Biochemist: The target is a DNA-binding protein, or possibly one domain of it, and the binder is a nanobody.

Target sequence: MEIPEFSEIKQELSELKTMIAADKSSKDFDDLFPSLWYNDEECWKKKGGMAFSTYRSNRYYQCKGGIPDAKVGGRKVWSRDSVMEWVKLSDSELPEYHKKYKTGAKQR

Starting nanobody: QVQLQESGGGLVQAGGSLRLSCAVSGITVSTNNMYWYRQAPGKQRELVAIIYSSGTKAYADSAKGRFTISRDNTKNTVYLQMDNLKPEDTAVYYCNAIYDDDAYWGQGTQVTVSS

Predicted starting complex, target first:
Amino acid sequence: MEIPEFSEIKQELSELKTMIAADKSSKDFDDLFPSLWYNDEECWKKKGGMAFSTYRSNRYYQCKGGIPDAKVGGRKVWSRDSVMEWVKLSDSELPEYHKKYKTGAKQR
Amino acid sequence: QVQLQESGGGLVQAGGSLRLSCAVSGITVSTNNMYWYRQAPGKQRELVAIIYSSGTKAYADSAKGRFTISRDNTKNTVYLQMDNLKPEDTAVYYCNAIYDDDAYWGQGTQVTVSS
């Protein structure tokens, strides 16, 4: 038998527990990105959701529409911040993302 | 051969909870990134949650604070605990993995949240 005050406290504890787990997950997410630069295969592995051949051939699903932040030794790379922003995007967010970065990438 | 099989979907009232399971064979959940996606009728699929091989987790904004991805390495199974469900969570939920340059999907499990 629960009295109302215990029920409220129990709910608050459950909500706090969820918030703490979410906060820890956010900090751990930053740890997944130890490098300053990521190549196309590394970007693909962070996000998943399609075969690498599909990713490579489809600028719409690539980080910044396939436009690199820099080149190292002639190879395209994306910054840590670019990859961290992009990996959490749903497909429904991609139109605004491509507009923001003026990528010109179109869904095929 | 890589196979993913989702289960645990169903009909639930708003505010309720469900736990989805993804039984995995052909790859090891502890050494591969595992993903949950969902797709509502007439909408594009969307990422819900990721558990990386390291055990680190990431969530789409729509899931953060309500959903928890986890895994059981001894059962080679990935879970999605969904709490405080809302009608807009109604979708087919898919487990996904990438391995050896290919993507693998389960057949999906329907989640329906009534108001």

Where on the target does it sit?

Structural biologist: The site centres on a helical stretch, Trp44 to Lys47, and the following loop, Gly48 to Ala51. Around these lie Glu41 and Phe52, a hydrophobic patch including Phe29 and Leu32, and the segment around Lys88. Numbering is sequential along each chain, with no antibody scheme. Every verdict on binding comes from a computed assessment of a predicted structure, with nothing measured.

Biochemist: The first round is Tyr35→Glu in CDR1. How does it rank against the starting design?

Structural biologist: Below it, by prediction. The tyrosine lies against target Lys47 and Gly48 and hydrogen-bonds to the Lys45 backbone. The variant cannot be placed reliably, so I can only infer that a short, charged side chain replaces that ring poorly.

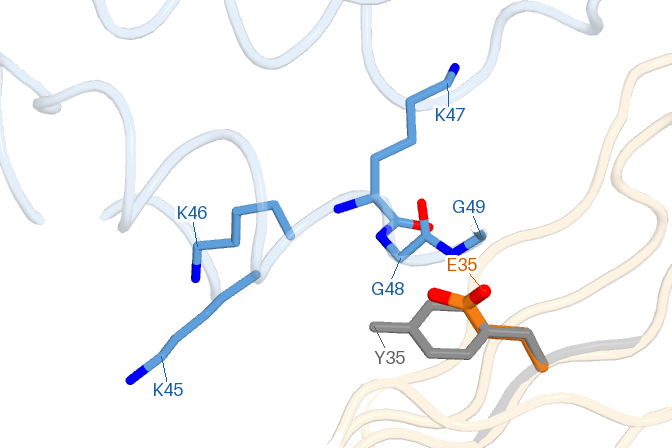
Tyr35→Glu laid onto the earlier pose, with the old side chain gray, the new one orange and target Lys45 to Gly49 blue. Here and below, any dashes link polar atoms that lie close in one sampled model; the text follows the consensus of the predictions, so the two can differ.

Biochemist: With Ile98→His in CDR3, is binding up, down or flat?

Structural biologist: Down, in the model. Isoleucine makes nonpolar contact with target Trp44, Lys45 and Gly48. A polar ring may suit that surface less, but the variant's pose is too uncertain to tell.

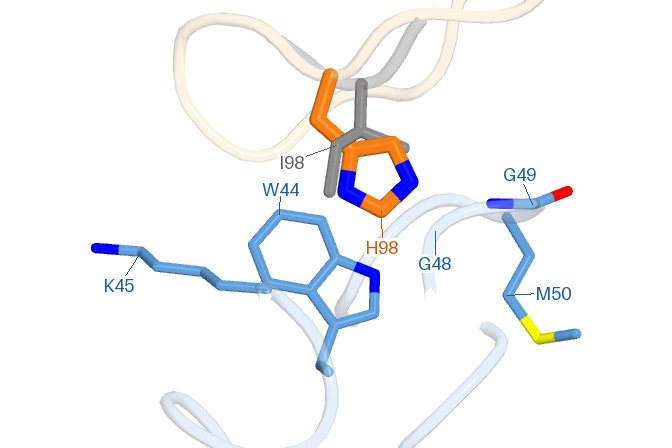
Ile98→His beside target Trp44, Lys45 and Gly48 to Met50.

Biochemist: Does Tyr35→Trp improve recognition of the target?

Structural biologist: Yes, predicted recognition improves greatly, and this becomes the current lead. Tryptophan still covers target Lys47 and Gly48, but its hydrogen bond goes to the backbone of Lys47 instead of Lys45. Elsewhere, binder Leu47 gains a backbone hydrogen bond to target Ser90, and binder Ala58 meets target Lys88. The broad indole probably fits well over the backbone that a glycine leaves exposed.

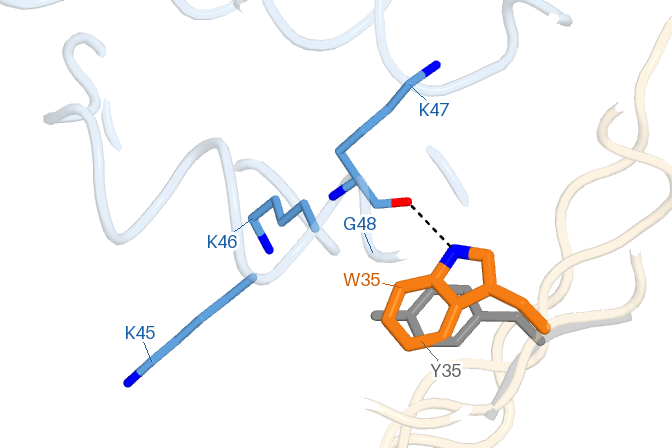
Tyr35→Trp beside target Lys45 to Gly48.

Biochemist: Where does Asp101→His in CDR3 rank against the current lead?

Structural biologist: Above it in predicted binding, so it is carried forward. Aspartate holds a negative charge near target Glu41. Histidine removes that likely repulsion, hydrogen-bonds to Glu41, and packs against both Glu41 and Trp44. The packing and backbone pairing with target Phe52 remain.

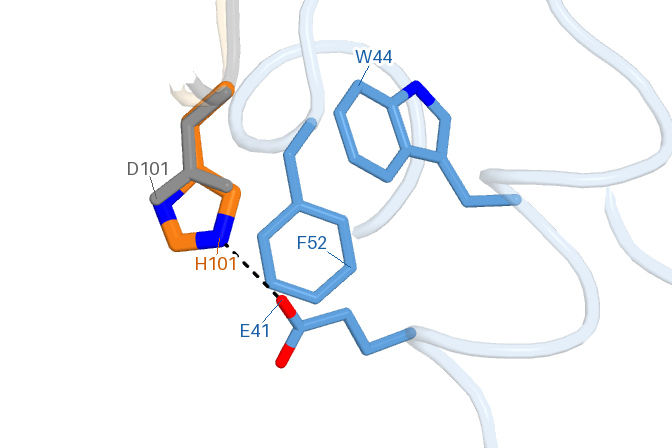
Asp101→His, with the old binder laid onto the new pose, near target Glu41, Trp44 and Phe52.

Biochemist: Which way does Thr56→Gly in CDR2 move binding?

Structural biologist: Up, as computed, and glycine joins the current lead. Threonine rests on target Asp28 and Leu32, whereas glycine only grazes Leu32. Lost contact does not explain a gain; perhaps the loop settles more easily without a side chain here.

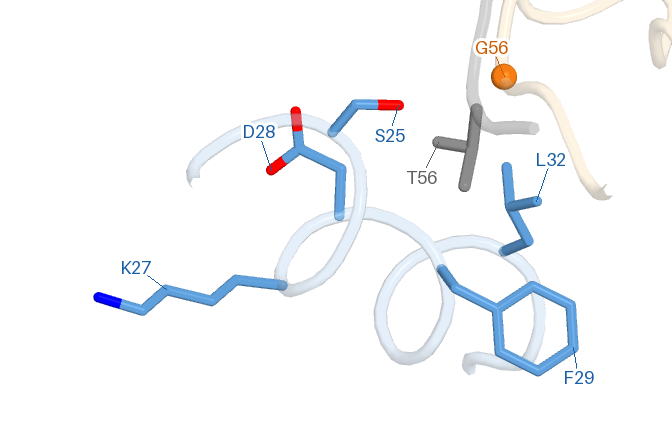
Thr56→Gly near target Asp28, Phe29 and Leu32.

Biochemist: Is recognition better with Asn33→Lys in CDR1?

Structural biologist: No, it is predicted to be far worse. Asparagine hydrogen-bonds to the backbone of target Lys45. The variant has no trustworthy pose, though a long, positive side chain could plausibly lose that bond and be repelled by target Lys45 and Lys46.

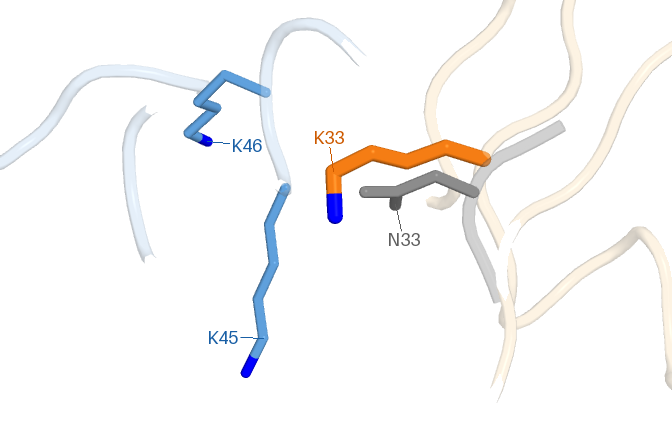
Asn33→Lys beside target Lys45 and Lys46.

Biochemist: How does Gly56→Met compare with the current lead?

Structural biologist: It ranks far below in the prediction. Methionine turns glycine's light touch on target Leu32 into packing against Asp31 and Leu32, while binder His101 loses its packing on target Glu41. Bulk here may disturb the fit elsewhere.

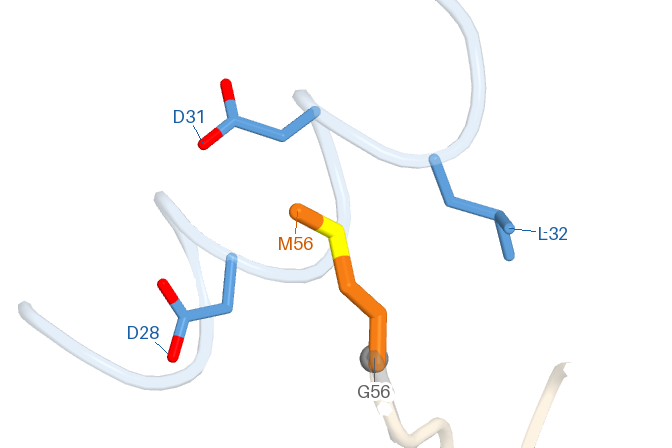
Gly56→Met near target Asp28, Asp31 and Leu32.

Biochemist: And the reversal, Trp35→Tyr: up, down or flat?

Structural biologist: Predicted binding goes down. The hydrogen bond returns from the target's Lys47 backbone to that of Lys45. Binder Tyr37 picks up the Lys47 backbone, but binder Leu47 loses its bond to target Ser90, and binder Ala58 leaves target Lys88. Both contacts arrived with tryptophan, which suggests that it helps seat the neighbouring surface.

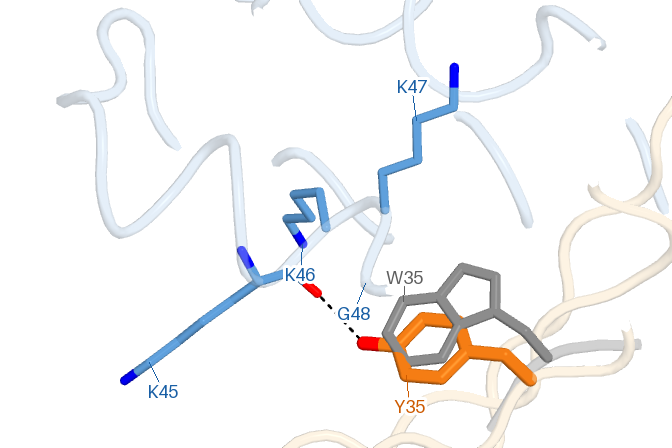
Trp35→Tyr beside target Lys45 to Gly48.

Biochemist: Does Tyr52→Asp in CDR2 help recognition?

Structural biologist: No, modelled recognition worsens. Tyrosine lies against target Leu32 and Lys46 and hydrogen-bonds to the Lys46 backbone; aspartate keeps only Leu32. Binder Lys57 gains backbone bonds to target Asp28 and Phe29, possibly a partial compensation, but binder Ala58 and His101 each lose some packing.

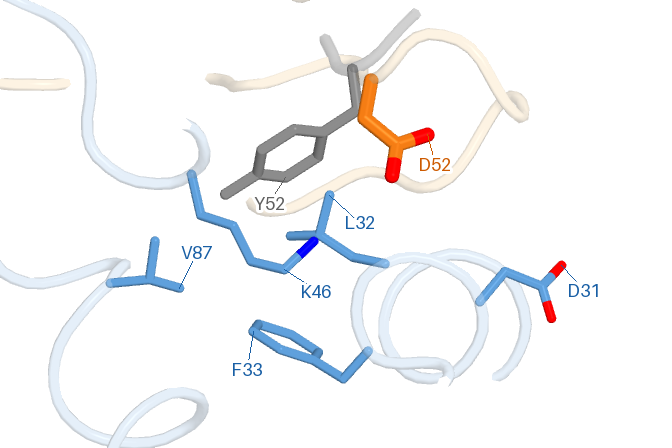
Tyr52→Asp near target Leu32, Phe33, Lys46 and Val87.

Biochemist: Where does Tyr52→Ile stand?

Structural biologist: Far below the current lead, by prediction. Isoleucine also keeps target Leu32 and loses Lys46, and binder Leu47 and Ala58 give up their contacts around target Lys88 and Ser90. Hydrophobicity alone seems insufficient here.

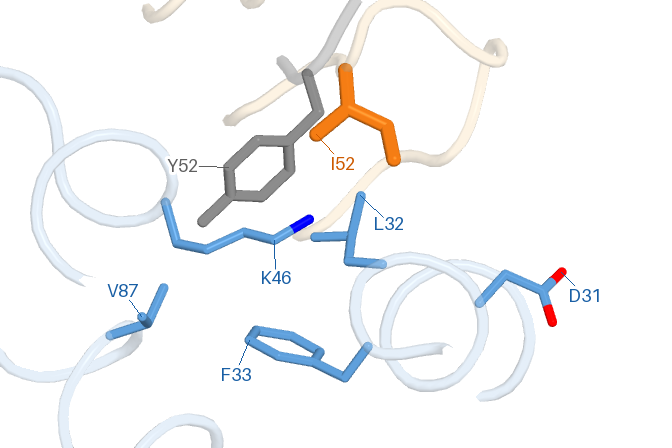
Tyr52→Ile near target Leu32, Phe33, Lys46 and Val87.

Biochemist: What does Tyr52→Phe do to binding?

Structural biologist: It goes sharply down in the model. The ring still contacts target Leu32 and Lys46, but without the hydroxyl the bond to the Lys46 backbone is gone. That points to the hydrogen bond as a major part of tyrosine's value. A new bond from binder Tyr37 to the target's Lys47 backbone does not make up for it.

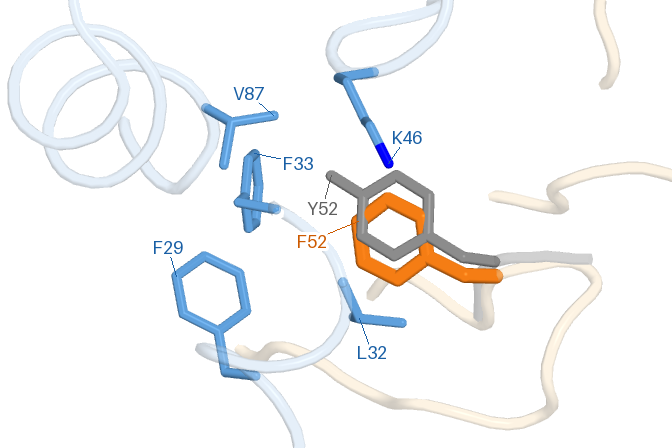
Tyr52→Phe near target Phe29, Leu32, Phe33 and Lys46.

Biochemist: Does Tyr59→Phe, also in CDR2, improve recognition?

Structural biologist: No, predicted recognition is about the same, and the current lead keeps tyrosine. Either ring only brushes target Lys88, so this hydroxyl appears to have little to do at the interface.

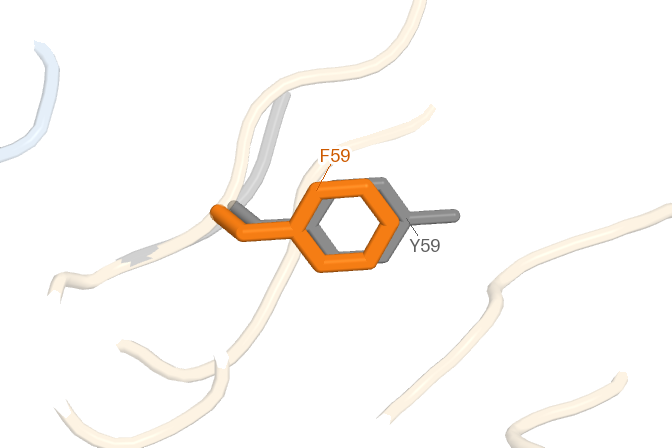
Tyr59→Phe, with no target residue close enough to be drawn.

Biochemist: How does Ile98→His rank when it is made on the current lead?

Structural biologist: Below it, the prediction says. This time there is a pose to read: histidine keeps target Trp44 and Gly48, loses Lys45, and hydrogen-bonds to Trp44 and the backbones of Gly49 and Met50. Those bonds may not repay the cost of stripping water from a polar ring and giving up isoleucine's fit.

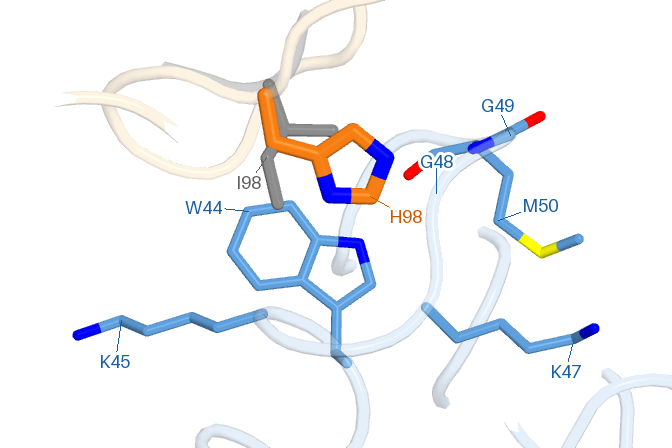
Ile98→His beside target Trp44, Lys45 and Lys47 to Met50.

Biochemist: Up, down or flat for Gly56→Tyr?

Structural biologist: Steeply down, as computed. Where glycine hardly reaches the target, tyrosine spreads over Asp28, Phe29 and Leu32. However, binder Ala58 loses target Phe29, and framework contacts shift: binder Gln44 leaves target Asp91, and binder Leu47 replaces Glu46 in packing against target Ser90. The ring may nudge the whole nanobody out of position.

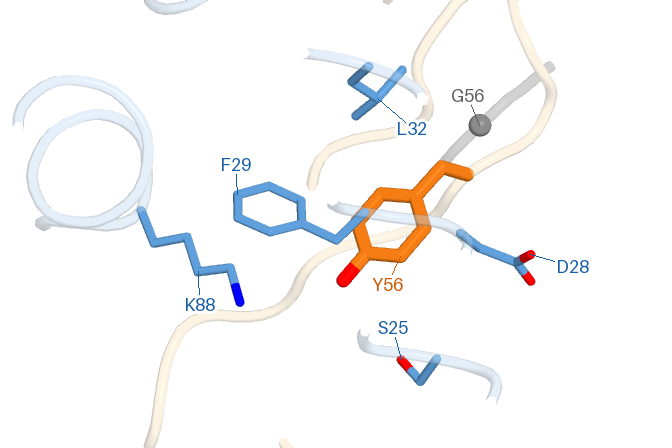
Gly56→Tyr near target Asp28, Phe29 and Leu32.

Biochemist: Is the target better recognised with Ile50→Phe in CDR2?

Structural biologist: Yes, recognition is predicted to improve, and this is now the current lead. Isoleucine only skims target Lys46 and Val87, while phenylalanine packs against Lys88, although binder Ala58 loses its own contact there. The ring probably fills spare room, and lysine's long hydrocarbon stem can make a good partner for it.

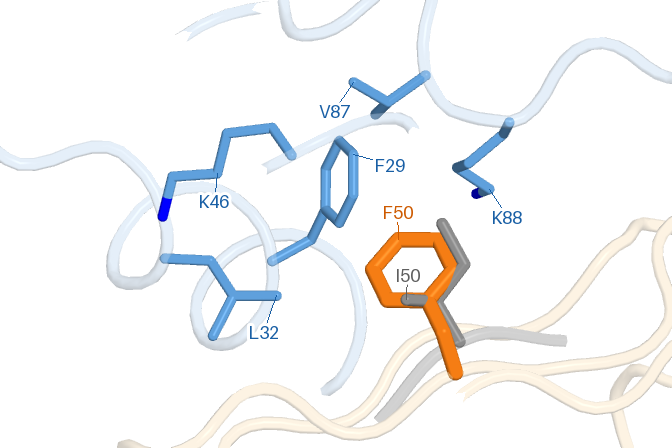
Ile50→Phe near target Lys46, Val87 and Lys88.

Biochemist: How does Phe50→Trp rank against that?

Structural biologist: Level in predicted binding, so phenylalanine stays. Tryptophan keeps target Lys88 and adds Val87, and binder Tyr52 gains target Phe33. There seems to be room for the larger ring, but the extra contact brings no clear benefit.

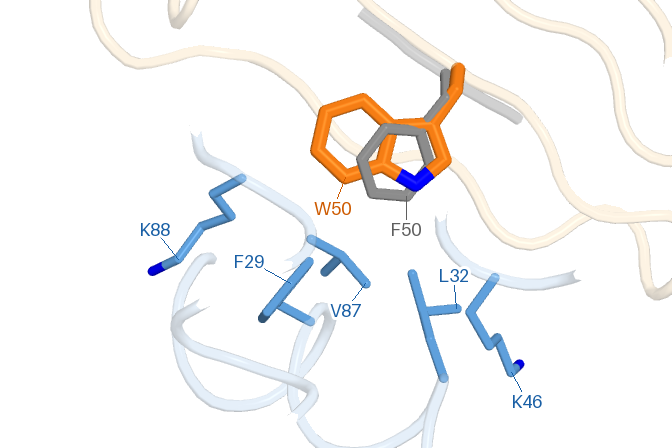
Phe50→Trp near target Phe29, Val87 and Lys88.

Biochemist: Which way does binding go with Asn96→Tyr in CDR3?

Structural biologist: Far down, in the prediction. Asparagine hydrogen-bonds to the backbone of target Gly49. Tyrosine does too, adding a bond to the Met50 backbone and packing against Gly48 and Gly49. But binder Tyr37 and Arg45 lose their contacts with Gly49, and binder Trp35 loses target Lys45. The large ring seems to displace its neighbours from the loop.

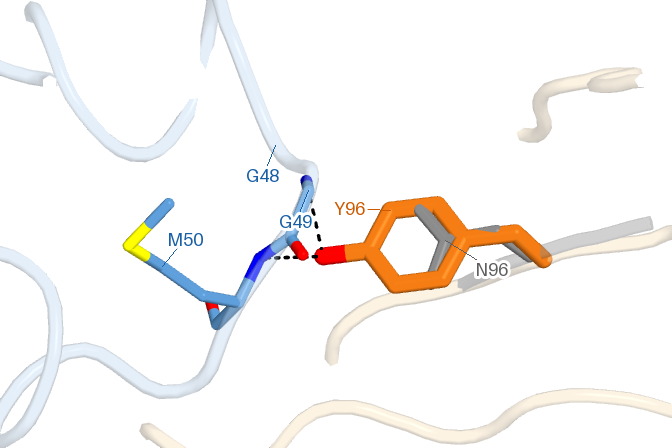
Asn96→Tyr beside target Gly48, Gly49 and Met50.

Biochemist: Does Gly56→Arg give better recognition?

Structural biologist: No, computed recognition is much worse. Arginine goes well beyond glycine's faint contact, packing against target Asp31 and Leu32 and forming a salt bridge with Asp31. These contacts do not explain the drop, though it fits a position that prefers glycine's small size or backbone freedom.

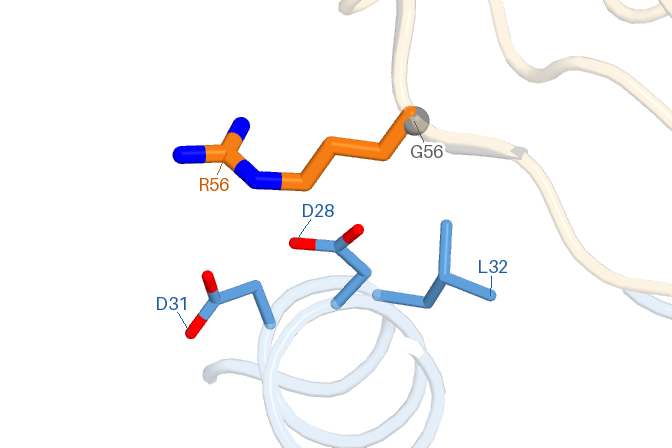
Gly56→Arg near target Asp28, Asp31 and Leu32.

Biochemist: Where does Tyr52→His rank?

Structural biologist: Far below the current lead, as modelled. Histidine keeps target Leu32 but loses both the packing and the hydrogen bond at Lys46, presumably because it is too short. Binder Phe50 gains target Leu32, but binder Trp35 loses target Lys45, and binder Leu47 loses target Lys88 and Ser90.

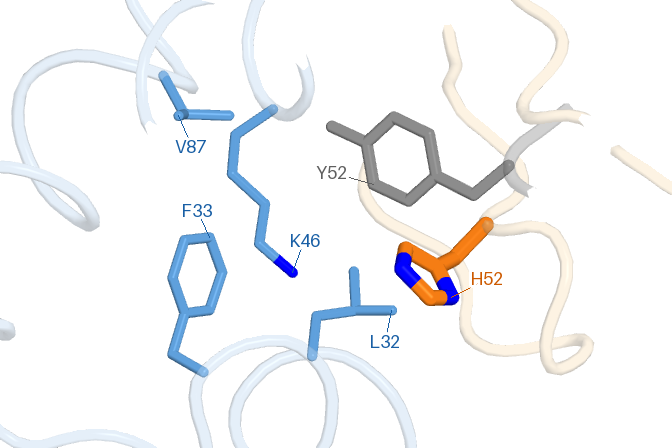
Tyr52→His near target Leu32, Phe33, Lys46 and Val87.

Biochemist: Which design comes out best overall?

Structural biologist: The one carrying the substitutions Tyr35→Trp, Ile50→Phe, Thr56→Gly and Asp101→His. Its predicted binding is far better than the starting design's, and its interface is modelled with confidence.

Final nanobody: QVQLQESGGGLVQAGGSLRLSCAVSGITVSTNNMWWYRQAPGKQRELVAFIYSSGGKAYADSAKGRFTISRDNTKNTVYLQMDNLKPEDTAVYYCNAIYDHDAYWGQGTQVTVSS

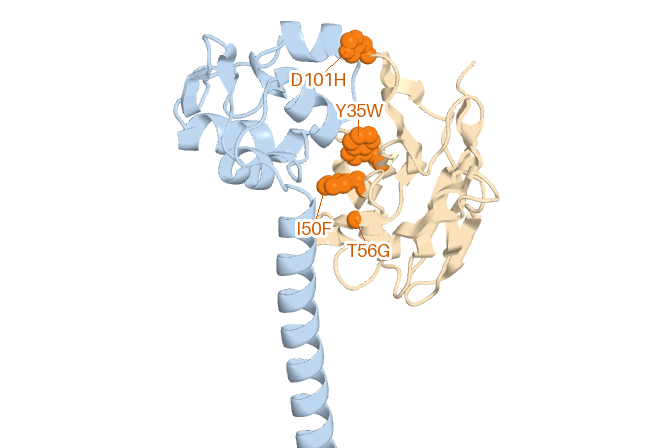
The whole final complex, with the target pale blue, the binder pale orange and the side chains that differ from the start as orange spheres.

Biochemist: So what does this target want from a binder?

Structural biologist: The predictions favor hydrogen bonds to its backbone from Lys45 to Gly49, supplied by binder Asn33, Trp35, Arg45, Tyr52 and Asn96. On the binder, they favor tryptophan at 35, tyrosine with its hydroxyl at 52, and compact asparagines at 33 and 96. Around those, they prefer nonpolar Ile98 against target Trp44, an aromatic ring at 50 against target Lys88, histidine over aspartate at 101 beside target Glu41, and glycine at 56.

They argue against lysine at binder position 33, glutamate at 35, histidine at 98, and bulk at 56 or 96. Several of those substitutions add contacts of their own and still lower predicted binding, so each new contact has to be weighed against what happens across the rest of the interface.